# Side-chain changes in a minibinder against the swarming motility protein YbiA

The target is the swarming motility protein YbiA from Hyphomicrobiales, possibly a single domain of it.

Target sequence: MTIRFFSKSQTHREFSNFAPFPIDLNGKRWPSVEHFYQAQKFADPELQQKIRKAEKPAIAKSLADKYKAAIRPDWHEVKEAAMERAVRRKFELYPELRALLLATGEEELAEAAPTDYYWGIGRDGNGQNKLGLLLMRLRAELRGASPSGISAKAGIQ

Starting binder: NILDKMTYEQKKALQDFLLEQFIKTSKRAKKTGSKALKKKAEMLNEMLQELQESFLPSSDSDEYQ

Modelled complex:
């Protein structure tokens, strides 16, 4: 079974980068993962602040698109790390989200973003689903780190 | 679907327009406390999100590759 989530899905919309779970990273508060991700496209701190101050995630995305000529040249090399930092921080901060993620058991998780074939599965379901893969990896890590986590936790890095 | 018939440049222009309308409307809603303006800003945000979901799926989230 595949759990399909997006910003307005009936279930598991909390997994969307648009979900309003503020995070603190780089000494600043970000209203959502989306705000952080879009801001990291820019080295210019004034652009980062403009995006961070966006009222909604769609506004943050619109601002980043408006200033696309200023995107850092190495963005494609760093975008996975940026997303991973933000998503991991989100799940560090909110125990209810960790519980929801664990409750998905072993089910496949997929972001059903019709136009995003890198982070989601896209319109036809053939996207790379990098966000879903990250969430499933985080889920496995949380299970291994739980109190029932065995002697292996003594060797966990 | 009207979004399916729009060119990429038409969609980008519409996105810029909706962004400006959202910013103006939201600023006025906060200044006046108007519930009607707050609802209009929310509708503009929803329209922006729907528009963003209609862009071509070929690039990672906004890169033109």
């Amino acid at each position: 079974m595949t759990i399909r989530f997006f910003s307005k899905s009936q279930t598991h919309r909390e997994f969307s980068n648009f979900a309003p779970f503020p995070i603190d990273l780089n000494g600043k508060r970000w209203p959502s993962v989306e705000h952080f991700y879009q801001a990291q496209k820019f080295a210019d701190p004034e652009l980062q602040q403009k995006i961070r101050k966006a009222e909604k995630p769609a506004i943050a995305k619109s601002l980043a698109d408006k200033y696309k000529a200023a995107i850092r040249p190495d963005w494609h090399e760093v975008k996975e790390a940026a997303m991973e930092r933000a998503v991991r921080r989100k799940f560090e901060l909110y125990p209810e989200l960790r519980a929801l993620l664990l409750a998905t058991g072993e089910e496949e998780l997929a972001e059903a973003a019709p136009t995003d074939y890198y982070w989601g599965i896209g319109r036809d379901g053939n996207g790379q689903n990098k966000l879903g893969l990250l969430l499933m990896r985080l889920r496995a890590e949380l299970r291994g780190a739980s109190p029932s986590g065995i002697s292996a936790k003594a060797g966990i890095q | 679907n009207i979004l399916d018939k729009m060119t990429y440049e038409q969609k980008k222009a519409l996105q810029d327009f909706l962004l400006e309308q959202f910013i103006k409307t939201s600023k006025r809603a906060k200044k006046t406390g108007s519930k009607a303006l707050k609802k209009k800003a929310e509708m503009l945000n929803e329209m922006l999100q729907e528009l963003q979901e209609s862009f071509l799926p070929s690039s990672d989230s906004d890169e033109y590759q």

Every structure and outcome here reflects a computational prediction of the interface, and none is a laboratory measurement.

## Step 1: L19A + D60E + S61L

Were the binder to take on L19A + D60E + S61L, the predicted result would be a large loss of binding relative to the starting design, which serves as the reference. In the binder's first helix, Leu19 rests against target Ile59, Ser62 and Leu63. In its third, Asp60 lies near the like-charged target Asp116, and Ser61 grazes the surface. Glutamate keeps that charge and leucine adds bulk, but the variant cannot be placed reliably and no single change can be blamed.

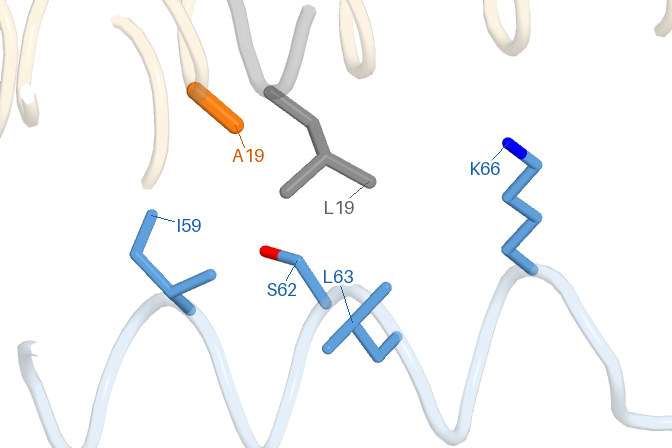
L19A beside target Ile59, Ser62, Leu63 and Lys66, with the old side chain gray, the new one orange and target residues blue. The close-ups each come from a single predicted structure, whose polar contacts are dashed; only those that persist from model to model count as bonds in the text.

## Step 2: Q49F

Engineered into the reference, Q49F is predicted to loosen binding greatly. Gln49, in the binder's second helix, hydrogen-bonds to target Ser7 and lies against Phe18. The variant has no dependable placement. Phenylalanine cannot make that bond, and its rigid ring may be hard to accommodate even beside another aromatic residue.

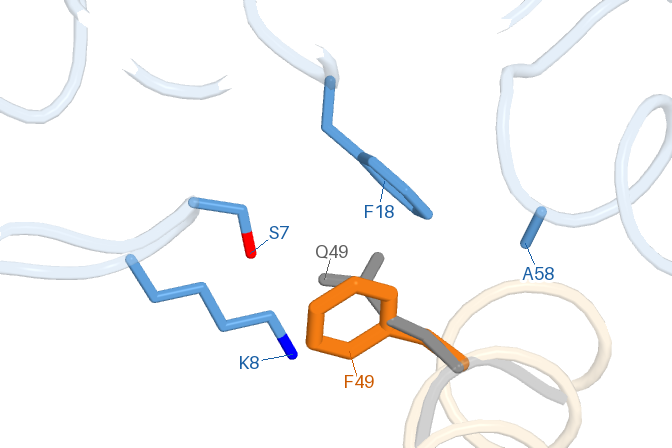
Q49F, overlaid on the earlier pose, near target Ser7, Lys8, Phe18 and Ala58.

## Step 3: L19P + D62E

After L19P + D62E, the predicted affinity is far lower, and the binder's position becomes uncertain. Proline lacks the backbone hydrogen a helix needs, so it plausibly distorts the first helix opposite target Ile59. Binder Asp62 only brushes target Lys41, making its extension look milder, although the changes are not separated.

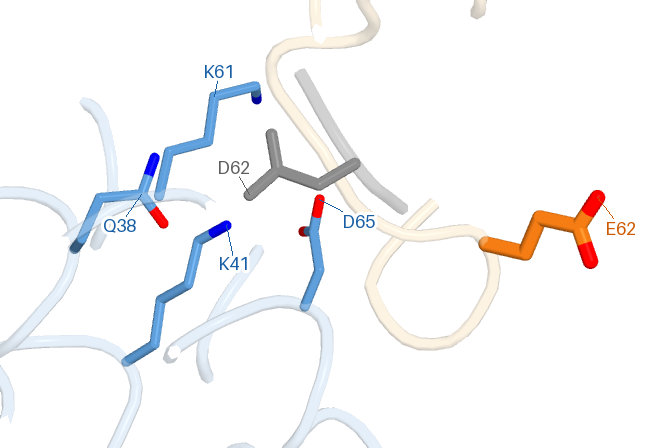
D62E, overlaid on the earlier pose, near target Gln38, Lys41, Lys61 and Asp65.

## Step 4: L48T + F55T + L56Y

Were the binder to adopt L48T + F55T + L56Y, the expected result would be a severe loss of binding. Its second-helix Leu48 lightly meets target Ala58, Ile59 and Ser62, while its loop residues Phe55 and Leu56 skim target Thr115. Such faint contacts do not explain why no reliable complex emerges. These hydrophobic residues may support the binder's own fold.

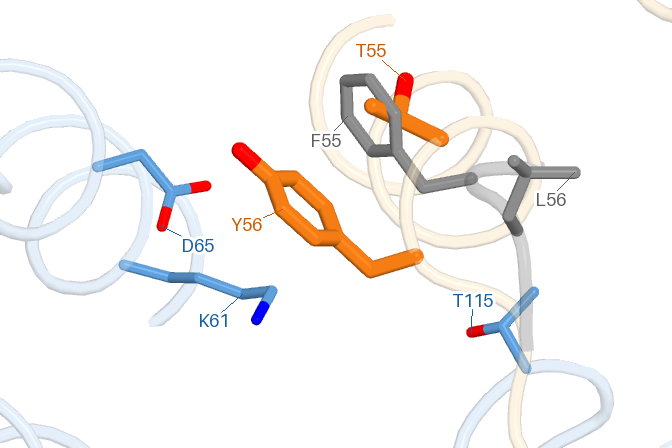
F55T and L56Y, overlaid on the earlier pose, near target Lys61, Asp65 and Thr115.

## Step 5: Q15M

Introduced into the reference, Q15M sharply weakens predicted binding. Gln15, in the binder's first helix, leans on target Ser62 and hydrogen-bonds to Asp65. Methionine has a similar length but no amide, and the variant finds no clear placement, suggesting that this site needs a polar partner.

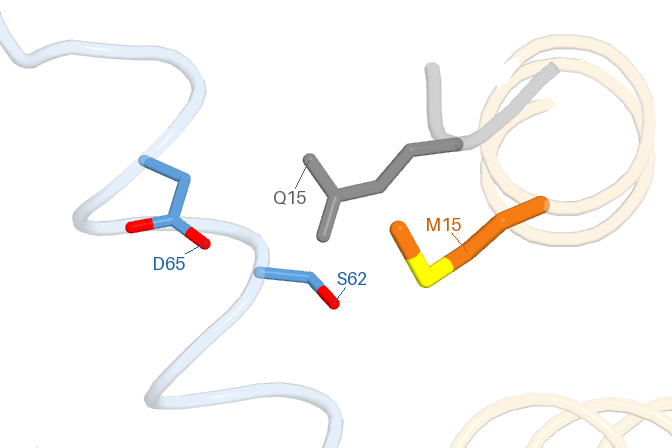
Q15M beside target Ser62 and Asp65.

## Step 6: N45Y

After N45Y, the predicted affinity is higher, and the variant becomes the reference. In the binder's second helix, Asn45 contacts only target Lys56. Tyrosine keeps that contact, extends over Ala58 and Ile59, and hydrogen-bonds to the Ala58 backbone. A ring with a polar tip appears well suited to this nonpolar patch with accessible backbone.

Elsewhere, binder Lys12 gains a bond to the target Asp65 backbone, binder Asp62 bonds to target Tyr37, and binder Tyr64 meets target Lys61. Binder Gln49 loses its Ser7 and Phe18 contacts, so these are evidently dispensable here.

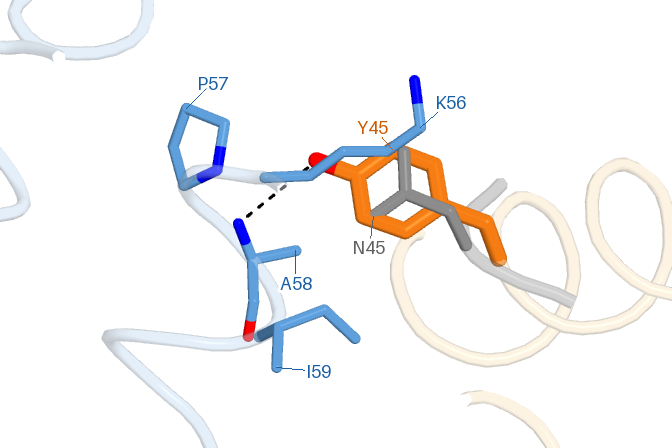
N45Y beside target Lys56, Pro57, Ala58 and Ile59.

## Step 7: L19E + K30E + S58R

Were the binder to acquire L19E + K30E + S58R, the predicted result would be much weaker binding, with no trustworthy pose. Binder Glu19 would bring a charge to the hydrophobic target Ile59 and Leu63, and Glu30 would turn a salt bridge with target Glu55 into repulsion. Either could contribute, as could the change at binder Ser58, a loop residue without a lasting target contact.

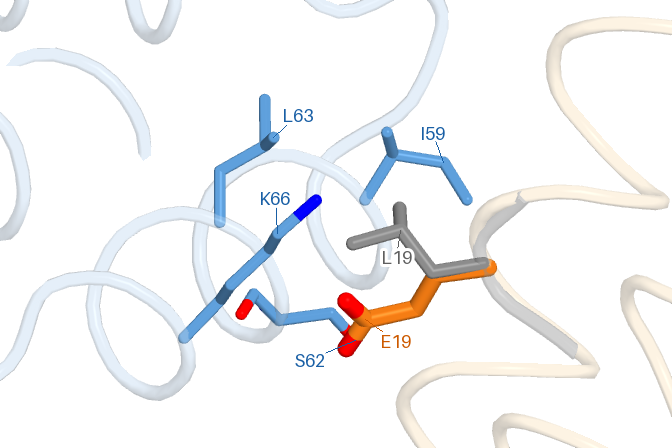
L19E, overlaid on the earlier pose, near target Ile59, Ser62, Leu63 and Lys66.

## Step 8: F22Y

Built into the reference, F22Y is predicted to loosen binding substantially. Phe22, in the binder's first helix, lies across target Glu55, Lys56 and Ile59. Tyrosine retains Ile59 and hydrogen-bonds to Glu55, but no longer rests on Lys56. The contacts alone do not explain so large a loss; perhaps the added hydroxyl forces the ring into a poorer position.

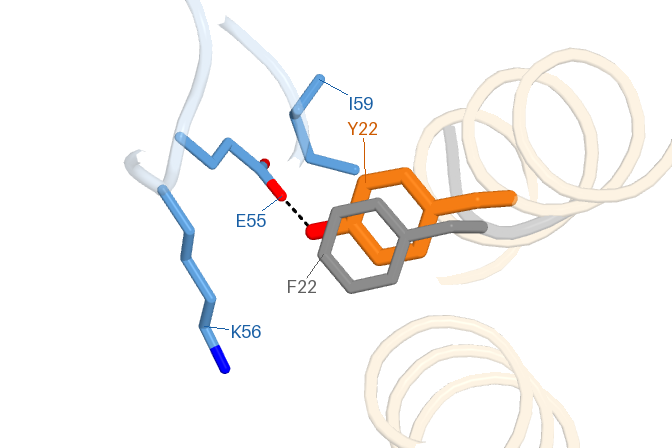
F22Y beside target Glu55, Lys56 and Ile59.

## Step 9: P57K

After P57K, the computed affinity is much lower. The binder's loop residue Pro57 nestles against target Thr115 and Tyr117, whereas lysine keeps only Tyr117. The binder shifts, so that its Tyr64 gains contacts with target Lys41, Lys68 and Ile71, while the bonds from its Lys12 to the target Asp65 backbone and from its Asp62 to target Tyr37 disappear. Proline's rigidity probably helps set the loop's shape.

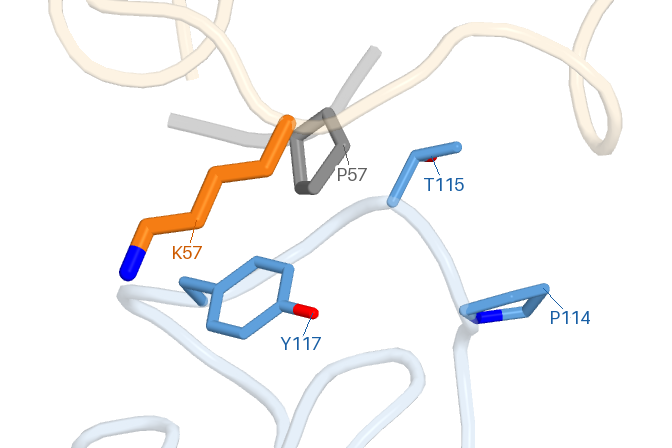
P57K beside target Pro114, Thr115 and Tyr117.

## Step 10: L19A + D62Q

Were the binder to take on L19A + D62Q, the predicted result would be an improvement in binding, and this variant becomes the reference. Both positions lose contact: binder Ala19 only grazes target Ile59 and Ser62, and binder Gln62 gives up target Tyr37 to hover near Lys79 and Tyr117.

The gain seems to come from a shift in pose. Binder Glu20 now forms a salt bridge with target Lys66, and binder Ile23 and Leu48 settle on target Ile59 and Ala58, respectively. A smaller residue at position 19 may permit this, but neither change is isolated. L19A also appeared in step 1, so its effect must be judged alongside its companions and background.

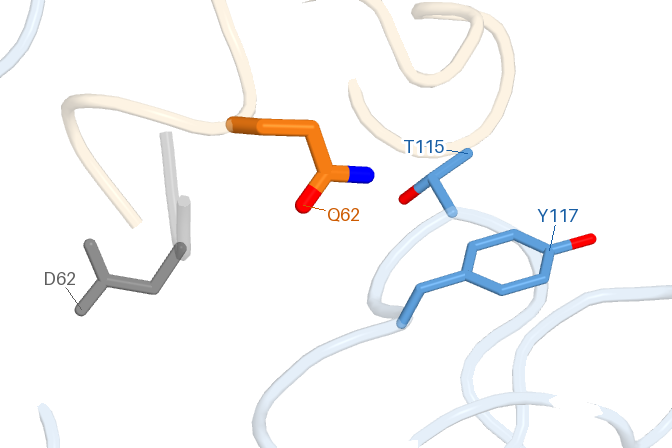
D62Q near target Thr115 and Tyr117, with the old binder overlaid on the new pose.

## Step 11: Y8F

Engineered into the reference, Y8F greatly reduces predicted binding. Tyr8, in the binder's first helix, makes only slight contact with target Lys68, and phenylalanine makes no steady contact. The hydroxyl may offer the lysine a polar partner, although so light a touch hardly accounts for the size of the loss.

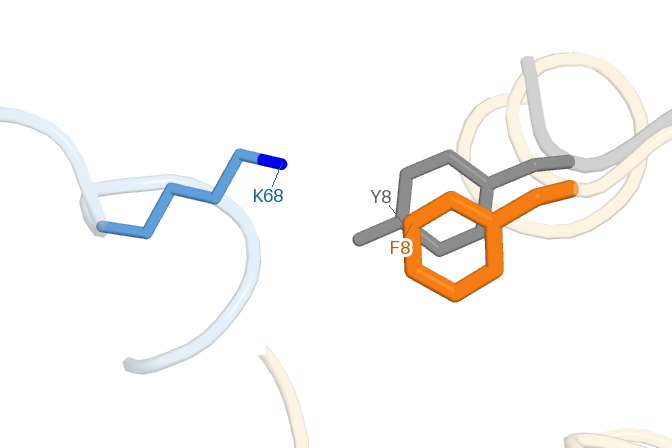
Y8F near target Lys68.

## Step 12: Q65L

After Q65L, the predicted affinity is about the same, and the reference stands. The binder's terminal Gln65 bonds to the backbone of target Thr115, rests on Asp116 and uses its own backbone to bond to Tyr37. Leucine loses the Thr115 bond, keeps the other contacts and adds a backbone bond to target Trp75. The exchange appears roughly even.

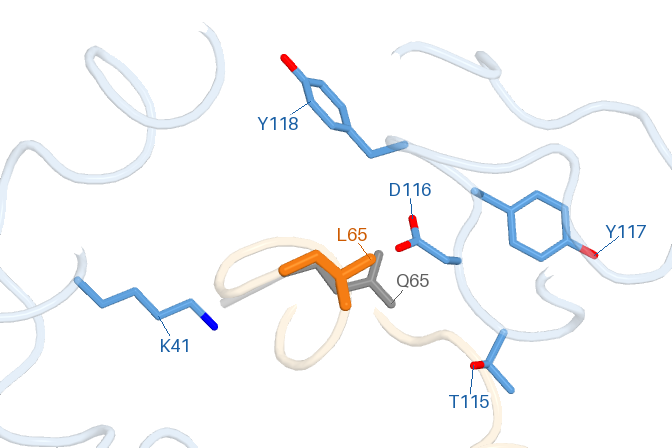
Q65L near target Lys41, Thr115, Asp116, Tyr117 and Tyr118.

## Step 13: K12M + F22Q

Were the binder to adopt K12M + F22Q, the expected result would be little change in binding, so neither is carried forward. Binder Met12 replaces a salt bridge to target Asp65 with packing against Asp65 and Lys68, and binder Gln22 retains only target Ile59. New contacts may compensate: binder Asp16 meets target Lys66, and binder Glu53 pairs with target Lys8. In this combination, position 22 does not need a ring.

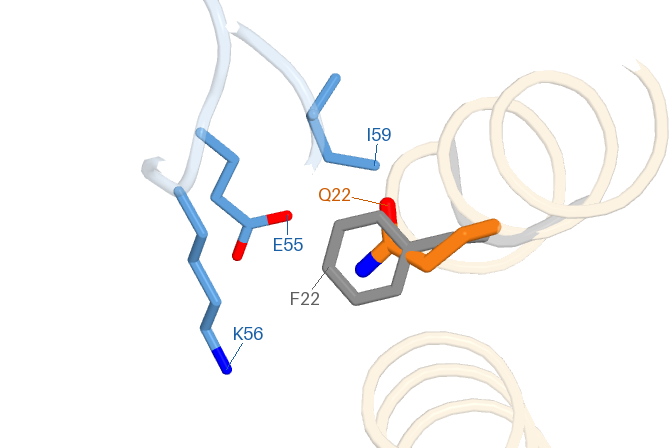
F22Q beside target Glu55, Lys56 and Ile59.

## Step 14: Q15N + Y64N

Introduced into the reference, Q15N + Y64N is predicted to loosen binding. The shorter binder Asn15 bonds to target Ser62 but no longer reaches Asp65. In the binder's third helix, Asn64 loses tyrosine's contacts with target Lys68 and Ile71 and its backbone bond to Lys41. Binder Pro57 also leaves target Tyr117, and binder Gln65 loses its hydrogen bonds. Either shortening could be responsible.

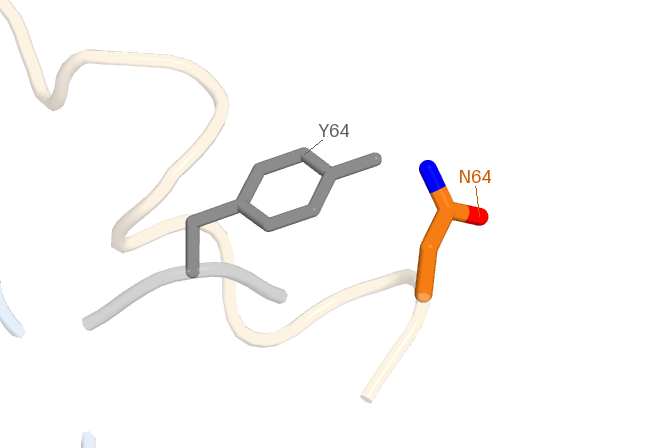
Y64N, with the old binder overlaid on the new pose and no target residue close enough to draw.

## Step 15: I23M + E42D + E53N

After I23M + E42D + E53N, the predicted affinity is higher, and all three changes enter the reference. Binder Met23 keeps isoleucine's contact with target Ile59, while position 42 remains without a steady partner. At the end of the binder's second helix, Asn53 sits against target Pro114, which glutamate only skimmed. Binder Gln62 now lies on target Tyr117 and bonds to the backbones of Thr115 and Tyr117. A closer fit to this target loop may explain the gain, though no single change can be credited.

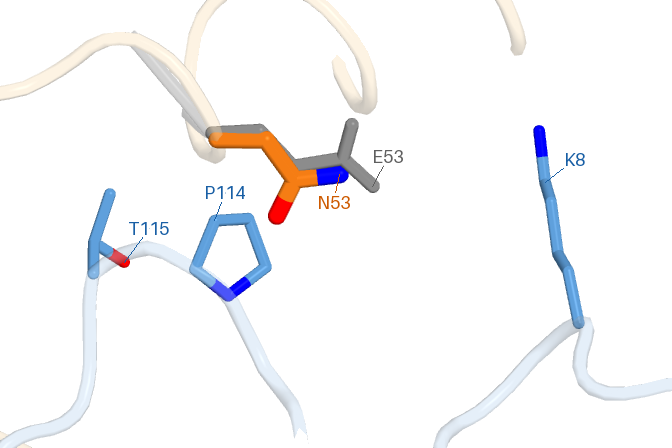
E53N near target Lys8, Pro114 and Thr115.

## Step 16: Q65L

Were the binder now to take on Q65L, the predicted result would again be essentially unchanged binding, and glutamine stays. Leucine keeps the contact with target Asp116 and trades the bond to the Thr115 backbone for one between its own backbone and target Tyr37. As in step 12, the terminal side chain seems to matter little.

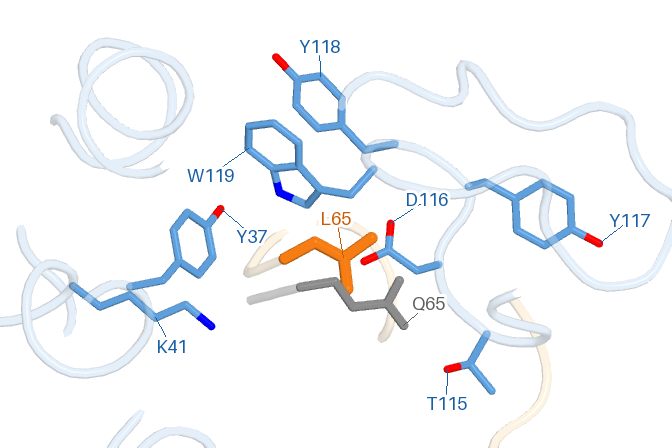
Q65L near target Tyr37, Lys41 and the stretch from Thr115 to Trp119.

## The resulting design

The best design is that of step 15, carrying L19A + I23M + E42D + N45Y + E53N + D62Q. Its interface is modelled with confidence, and it is predicted to bind far better than the starting design.

Final binder: NILDKMTYEQKKALQDFLAEQFMKTSKRAKKTGSKALKKKADMLYEMLQELQNSFLPSSDSQEYQ

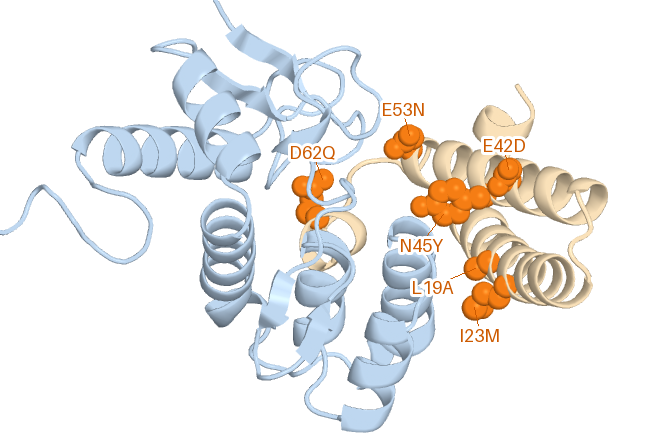
The whole final complex, with the target pale blue, the binder pale orange and side chains that differ from the start as orange spheres.

## What the target asks of a binder

The predictions favor nonpolar cover over target Ala58 and Ile59, supplied by binder Phe22, Met23, Tyr45 and Leu48. Tyrosine at position 45, which also bonds to the target backbone, is the only improvement isolated to one change. Position 19 can be as small as alanine, at least alongside Gln62.

Around this patch, they favor matched polar groups. Binder Gln15 reaches target Asp65, binder Gln52 bonds to target Ser62 and the Ala58 backbone, and binder Tyr8 bonds to target Lys68 in the final model. Salt bridges join binder Lys12, Glu20, Lys30 and Asp60 to target Asp65, Lys66, Glu55 and Lys68, respectively, although the first appears replaceable. Along the target loop from Pro114 to Tyr117, the favored binder residues are a rigid Pro57 and the neutral amides Asn53 and Gln62, while position 65 accepts glutamine or leucine.

The predictions argue against removing the polar tips of binder Tyr8 or Gln15, placing tyrosine at 22 or phenylalanine at 49, and exchanging Pro57 for lysine. Less certainly, since these changes come only in combination, they disfavor proline or glutamate at 19, charge reversal at 30, a short residue at 64, and more polar replacements for Leu48, Phe55 and Leu56.